# Fitting a minibinder to a ferroxidase

The surface our binder covers is one face of a β-sheet, with its bordering loops and a helical stretch near the start of the chain. It belongs to a ferroxidase from Euplotes crassus, and our sequence may represent just one domain.

Target: MLANKRLLLKTLSARSAFFFCSIPSDKDLPMSKYHEISDHFLESLCEQFEAIDQSEIDDVILSQGVLRIDLADEKSTYIINKQSPNKQIWLSSPMSGPYRFDLDLESNKWVGKGEDCILDLLSKELSEWTGEEVQFVYENDLL

Starting minibinder, 89 residues: MRLRAFQQRWRPAPGIYALLLLIIPEDDPIEPYEMVVEWPSGTVDRATIDPEENLNALFVVDEDGEATARLLDEDGNLIDETTIEVEAA

Folding the sequences together gives this model.
């Protein structure tokens, strides 16, 4: 059996968007600011998931820069985590796969390839899952 | 530096569960080099890490039982290890 035959992420990441984001965040965003903004983002998102009807969400856990959301379906789990070396947020969606997002300093949104925003993606997927409108919003408390 | 493991249902490919490994990047301690999964059968899968590109990896789960995930540095020293019960679809 050859090495890496079971490895999904590198195959998907090579095809998806890692390499072609034209918005570098590393020079214009100090690391301490990245941590501040990304931590507040994950804290806000955690609270928004906790507000969803508990019949749809089994658990929401934020620890050490990793936000885990267990849907009320066996092993349908979202993982959203900080990627500090690149000053990014990574999403592992059980519905659509992995994504990387950069902070766009003009809009203050976490955007990926094709300028999709993480919250628009999550809002769409959670609305489809629950059958009701779910809208995640950015918190703009930090300058 | 900590290694975390989660099993997810992988809806883009129905009938597949994935093992997600991720590195929690708190401070800039040791440079990780490789993730290693030892499956219940004793089969081993590996993924090389570029910290500027990949802090996470997804592996197909096709066995039942306890898998062991390890994070290694470039000299092969163990940085962290965790176990997780896996279940094939």

Every structure and every verdict on binding here is computed, not measured. Each candidate makes replacements in the best binder so far, the incumbent, and is compared with it.

## Candidate 1

We begin with R9Y/R11Q/P12Y/N56M. Binder R9 and R11 both form salt bridges with target D73. P12 rests against target M95 and S96, while N56 hydrogen-bonds to target N81 and leans on its W90.

With these replacements, predicted affinity drops sharply, and the starting design stays. No reliable placement emerges. Removing both positive partners of D73 is a plausible cause, but the other changes may contribute.

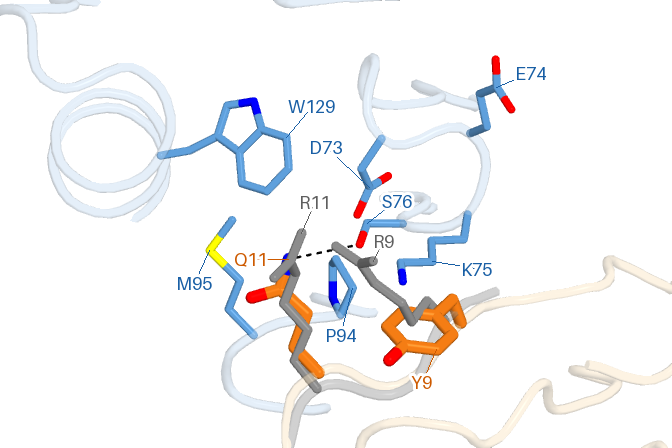
R11Q and R9Y near target D73, K75 and P94, with old side chains gray, new ones orange and target residues blue. These views use one predicted model apiece and draw its polar contacts as dashes; some don't hold up in repeat predictions, and the text doesn't count them.

## Candidate 2

Next comes A13E/E52P. Binder A13 has no lasting contact, and E52 hydrogen-bonds through its backbone to target N86.

In this variant, modelled recognition improves, and it becomes the incumbent. P52 keeps the backbone bond, while E13 just grazes target L8. Proline may steady the loop in a useful shape, though neither replacement is tested alone.

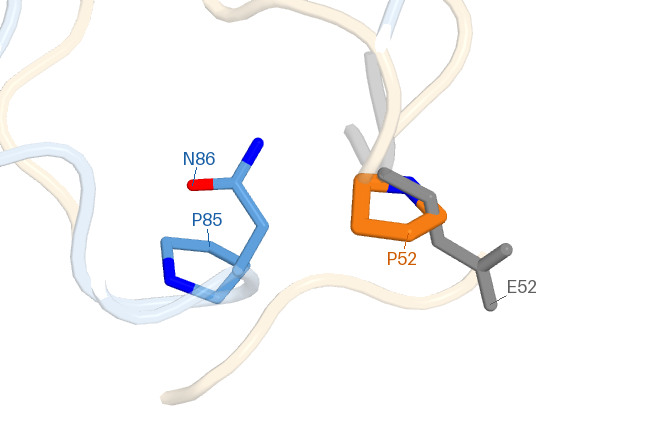
E52P beside target P85 and N86.

## Candidate 3

Now take E53H/L55P/N56S/E87T. The backbone of binder E53 bonds to target R100, and L55 lies against target Q83 and P85. N56 here touches target T11 and W90, and E87 sits near the like charge of target E74.

For this variant, computed affinity falls steeply, so the incumbent stands. The complex cannot be placed with confidence. Three changes crowd one short segment, and a second proline there could distort its backbone.

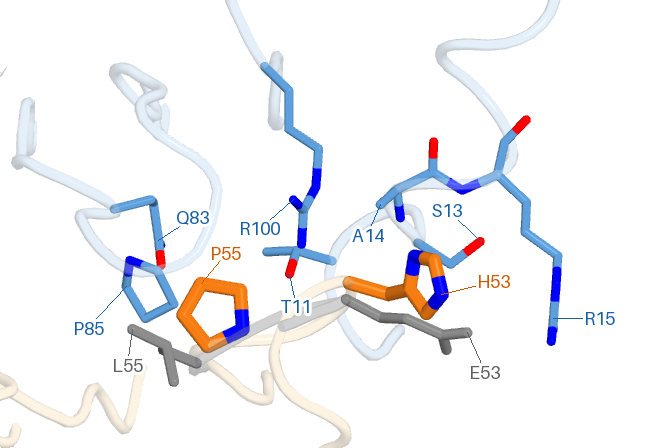
E53H and L55P laid onto the earlier design's pose, near target Q83, P85 and R100.

## Candidate 4

Consider R2H/N56Y. Binder R2 hydrogen-bonds to target Q64, while N56 bonds to target T11 and touches its W90.

This variant, set against the incumbent, is a weaker predicted binder and is dropped. H2 loses touch with the target. Y56 meets target L12, W90 and P98, but binder Q8 loses its bond to the backbone of target S92. The added ring apparently fails to repay the lost hydrogen bonds.

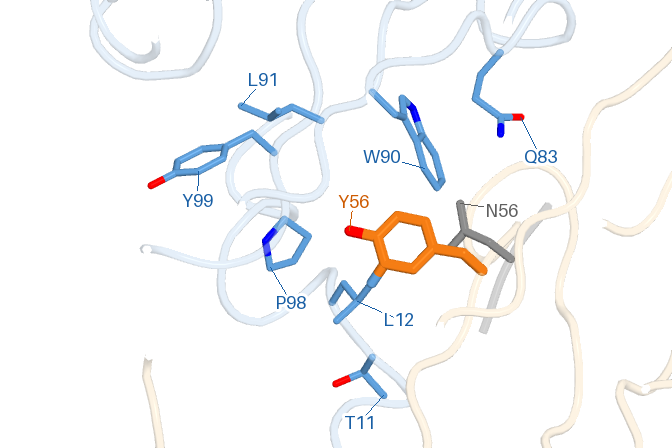
N56Y among target L12, W90 and P98.

## Candidate 5

Here we have Q8R/P12S. Binder Q8 hydrogen-bonds to the backbone of target T77 and to both backbone and side chain of target S92. P12 contacts target M95 and S96.

On this pair, expected binding goes far down, and we keep the incumbent. No dependable pose is found. Glutamine's amide both donates and accepts hydrogen bonds, which arginine's side chain cannot reproduce. Serine may also loosen the loop.

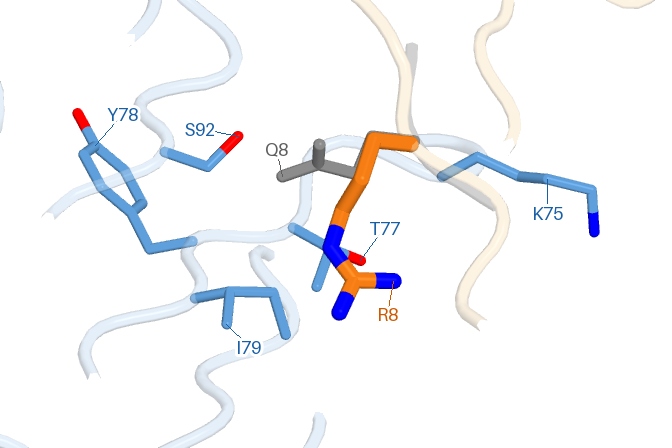
Q8R laid onto the earlier design's pose, near target T77, I79 and S92.

## Candidate 6

We turn to R4H/L20I/F59L/E63W. Binder R4 brushes target Q64, and L20 sits against target I79. F59 covers target R6 and L7, while E63 forms a salt bridge with that same R6.

Given these changes, predicted affinity decreases, and the incumbent remains. The binder shifts: H4 and W63 make no sustained contact, I20 only skims target S92, and L59 skims target L9. Binder W39 and D45 also lose contact with target R6, suggesting a loosened hold on the target's N-terminal stretch.

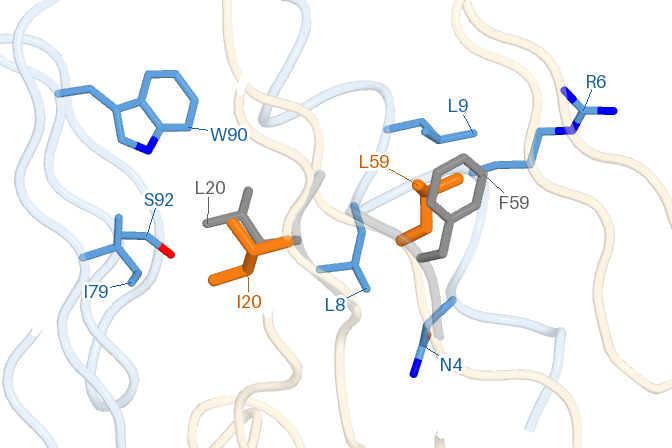
F59L and L20I with target R6, L9, I79 and S92.

## Candidate 7

V60W is a single replacement. Binder V60 shares a backbone hydrogen bond with target R6 and nestles against target R6 and L8.

In the V60W variant, modelled recognition is poorer, so valine stays. Tryptophan touches target K5, R6 and L9, but the backbone bond disappears, as does the one between binder L58 and target L8. The large ring probably pushes the paired backbones apart.

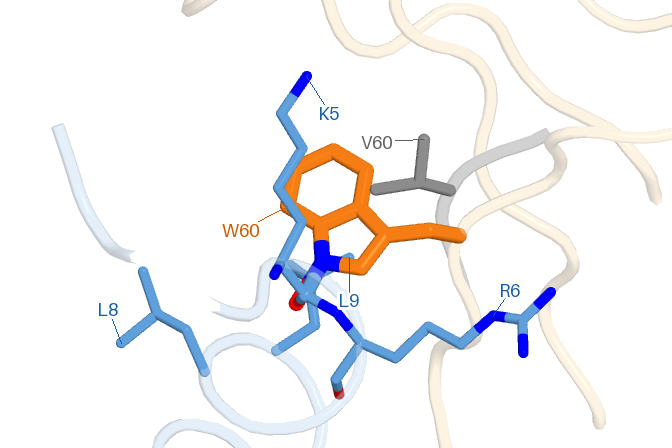
V60W beside target K5, R6, L8 and L9.

## Candidate 8

Now P25M, in a binder loop where proline rests against target P85.

For P25M, computed affinity falls, and proline is retained. Methionine finds no regular partner. The pose moves, taking binder R11 and P12 off target M95. Proline's rigidity may help position the binder, with effects well beyond its own contact.

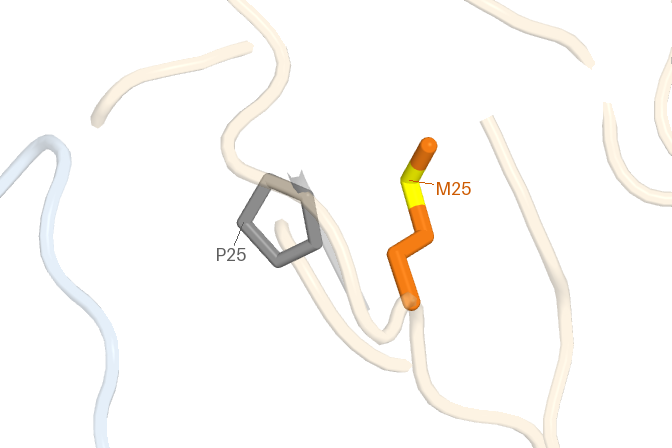
P25M, with the old binder laid onto the new pose and no target residue close enough to draw.

## Candidate 9

With Q7L, we change a first-strand binder residue that lies against target K75.

The Q7L variant is a stronger predicted binder and takes over as incumbent. Yet the leucine makes no persistent contact. The pose shifts, bringing binder D28 against target M31 and into hydrogen bonds with target H35 and S84, while binder R9 and Y17 lose contacts with target K75. The benefit seems indirect, perhaps arising from this repositioning.

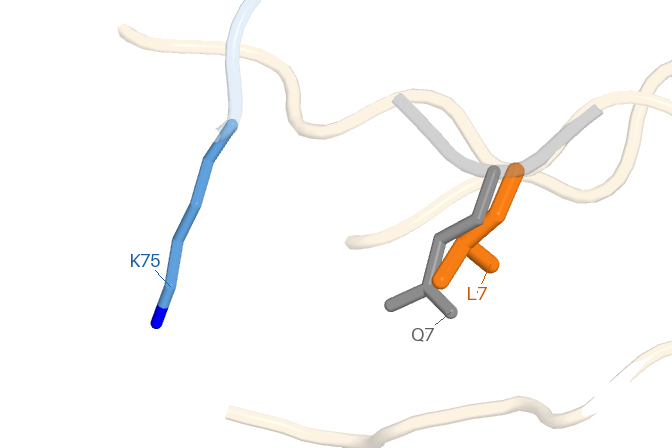
Q7L beside target K75.

## Candidate 10

Next is R11H/I24E/L55I/E87Y. Binder R11 forms a salt bridge with target D73, and E87 now forms one with target K75. I24 touches target Q64, and L55 contacts target Q83 and P85.

On this set, expected binding goes down heavily, leaving the incumbent in place. The pose shifts and both salt bridges vanish, although H11 keeps the backbone bond to target P94. E24 and I55 keep their neighbours, but I55 loses a backbone bond to target Q83. Lost charge pairing is a reasonable suspect.

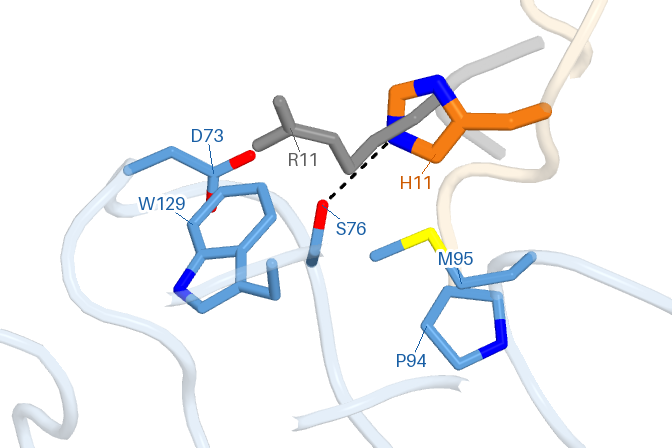
R11H near target D73, P94 and M95.

## Candidate 11

Consider D45Q. Binder D45, on the fourth strand, forms a salt bridge with target R6.

With D45Q, predicted affinity decreases greatly, so aspartate stays. Glutamine holds no contact, and the binder moves, separating its W10 from target P98 and its D28 from target H35. Because this replacement stands alone, we can infer that the short acidic side chain matters in this design.

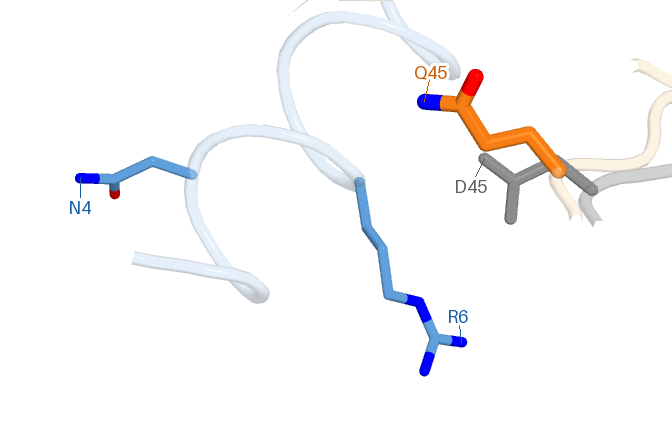
D45Q near target N4 and R6.

## Candidate 12

Now L58H/D62E. Binder L58 lies against target W90 and P98, and D62 forms a salt bridge with target R6.

In this variant, modelled recognition is much poorer, and the incumbent holds. In a shifted pose, H58 trades its greasy contacts for a hydrogen bond to target S92. E62 keeps the charge but loses the bridge. A polar ring may suit the W90 patch badly, though the two effects cannot be separated.

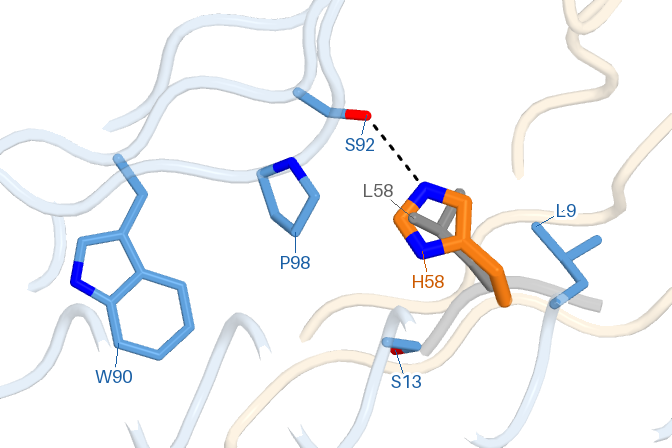
L58H among target W90, S92 and P98.

## Candidate 13

I16A shortens a binder loop side chain that has no consistent contact with the target.

For I16A, computed affinity falls a long way, and we keep the incumbent. Alanine makes no contact either, but the pose changes, and binder N54 and L55 lose their bonds to target R100 and Q83. The local contacts do not explain this result.

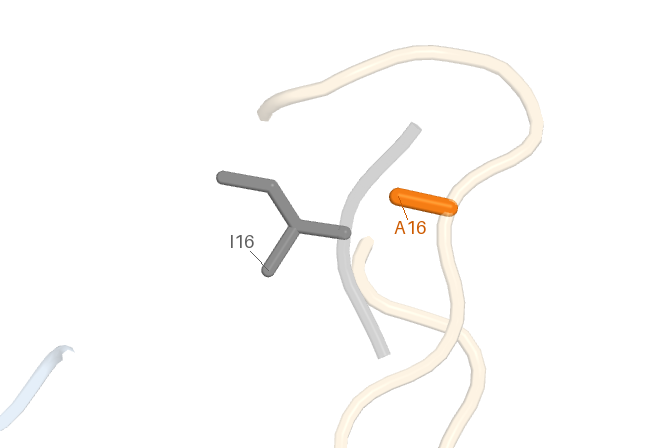
I16A, with no target residue close enough to draw.

## Candidate 14

Take D28E/I49L/N56S/L58F. Binder D28 bonds to target H35 and S84, while I49 has no regular partner. N56 bonds to target N81 and Q83, and L58 touches target W90 and P98.

This variant is a far weaker predicted binder than the incumbent and is discarded. The pose moves, with E28 and L49 out of contact. S56 stays against target W90 and bonds through its backbone to target S13, while F58 meets target L9, L12 and P98. The lost side-chain hydrogen bonds at 28 and 56 may outweigh these gains.

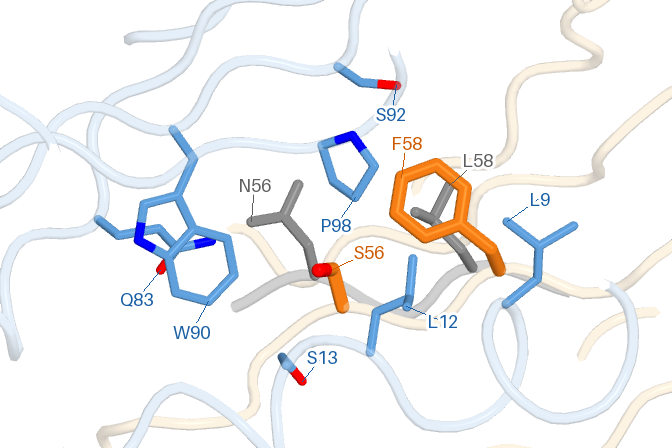
L58F and N56S near target L12, S13, W90 and P98.

## Candidate 15

Here is R11H/N54Q. Binder R11 pairs with target D73 and touches target S76 and M95, while N54 hydrogen-bonds to target R100.

On this pair, expected binding goes sharply down, and the incumbent is unchanged. No trustworthy pose results. Histidine, shorter and mostly uncharged, is probably a poor partner for D73, although N54Q may share responsibility.

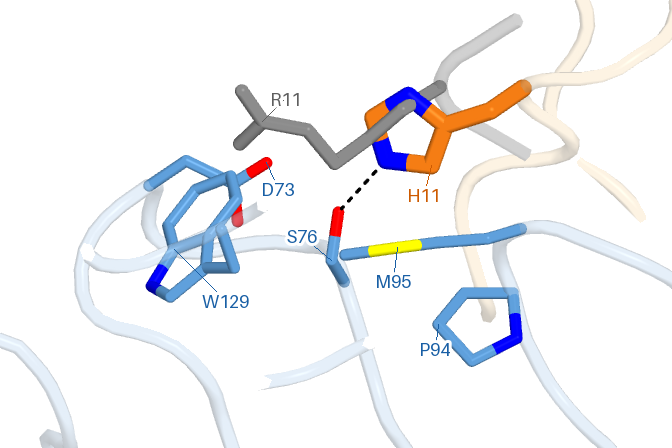
R11H with target D73, S76 and M95.

## Candidate 16

We come to F6S/R11L/L55S/V60I. Binder F6 covers target R68 and I79, and R11 pairs with target D73. L55 meets target Q83 and P85, and V60 touches target L9.

Given these replacements, predicted affinity decreases drastically, so the incumbent stays. The binder's position is unresolved. Two hydrophobic side chains shrink to serine and a charge disappears, which plausibly weakens several footholds at once.

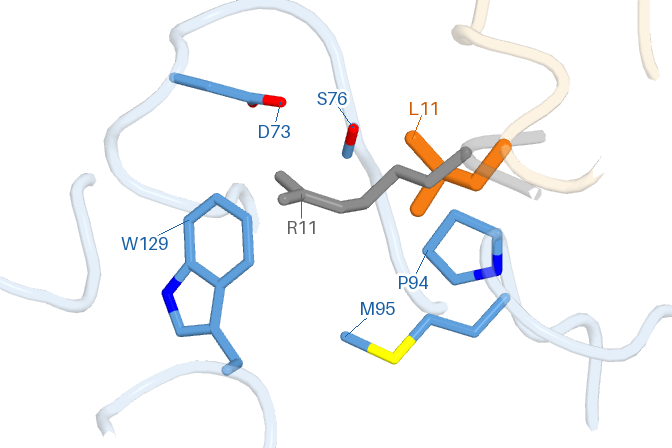
R11L near target D73, P94 and M95.

## Candidate 17

Now I16A/A18I/N56Q/D62N. Binder I16 and A18 lack lasting contacts. N56 bonds to target N81 and Q83 and touches its W90, while D62 pairs with target R6.

In this variant, modelled recognition improves, and it becomes the incumbent. I18 reaches target L8, Q56 keeps W90 without those hydrogen bonds, and N62 only brushes target M1 and K5. A16 still makes no contact. As the pose shifts, binder R9 regains its links to target D73 and K75.

I16A was costly alone, so context matters. Perhaps I18 restores bulk removed nearby, but no replacement can take sole credit.

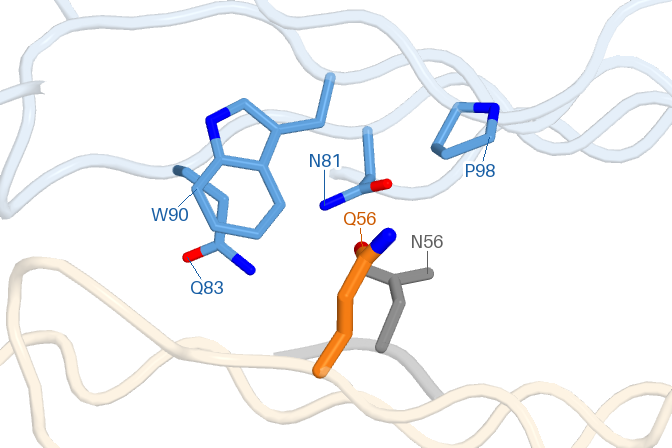
N56Q near target N81, Q83, W90 and P98.

## What this target wants

The best design overall is candidate 17, carrying Q7L/A13E/I16A/A18I/E52P/N56Q/D62N. Its interface is confidently modelled, and it is predicted to bind far better than the start.

Final sequence: MRLRAFLQRWRPEPGAYILLLLIIPEDDPIEPYEMVVEWPSGTVDRATIDPPENLQALFVVNEDGEATARLLDEDGNLIDETTIEVEAA

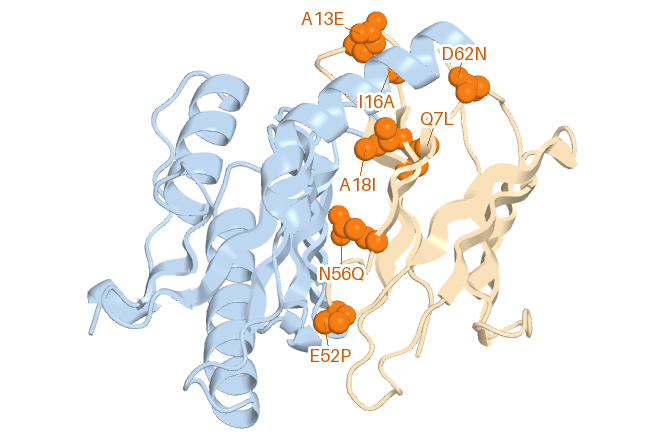
The final complex, with the target pale blue, the binder pale orange and side chains that differ from the start as orange spheres.

The predictions favor a polar anchor around the binder's first strand: an amide at 8 for target T77 and S92, and arginines at 9 and 11 for target D73. Every candidate replacing R11 fares much worse, though each carries other changes.

They also favor hydrophobic cover: binder F6 and L20 on target I79, W10 and I18 on target L8, L55 on target P85, and L58 on target L12 and P98. Binder Q56 lies against target W90, while the backbones of P52 and E53 bond to target N86 and R100.

Single replacements support leucine at 7, proline at 25, aspartate at 45 and valine over tryptophan at 60, although the final model shows no steady contact for D45. The salt bridge at 62 appears dispensable. The predictions argue against stripping charge from the arginine anchor, crowding position 60, and assuming that a residue without target contacts is free to change.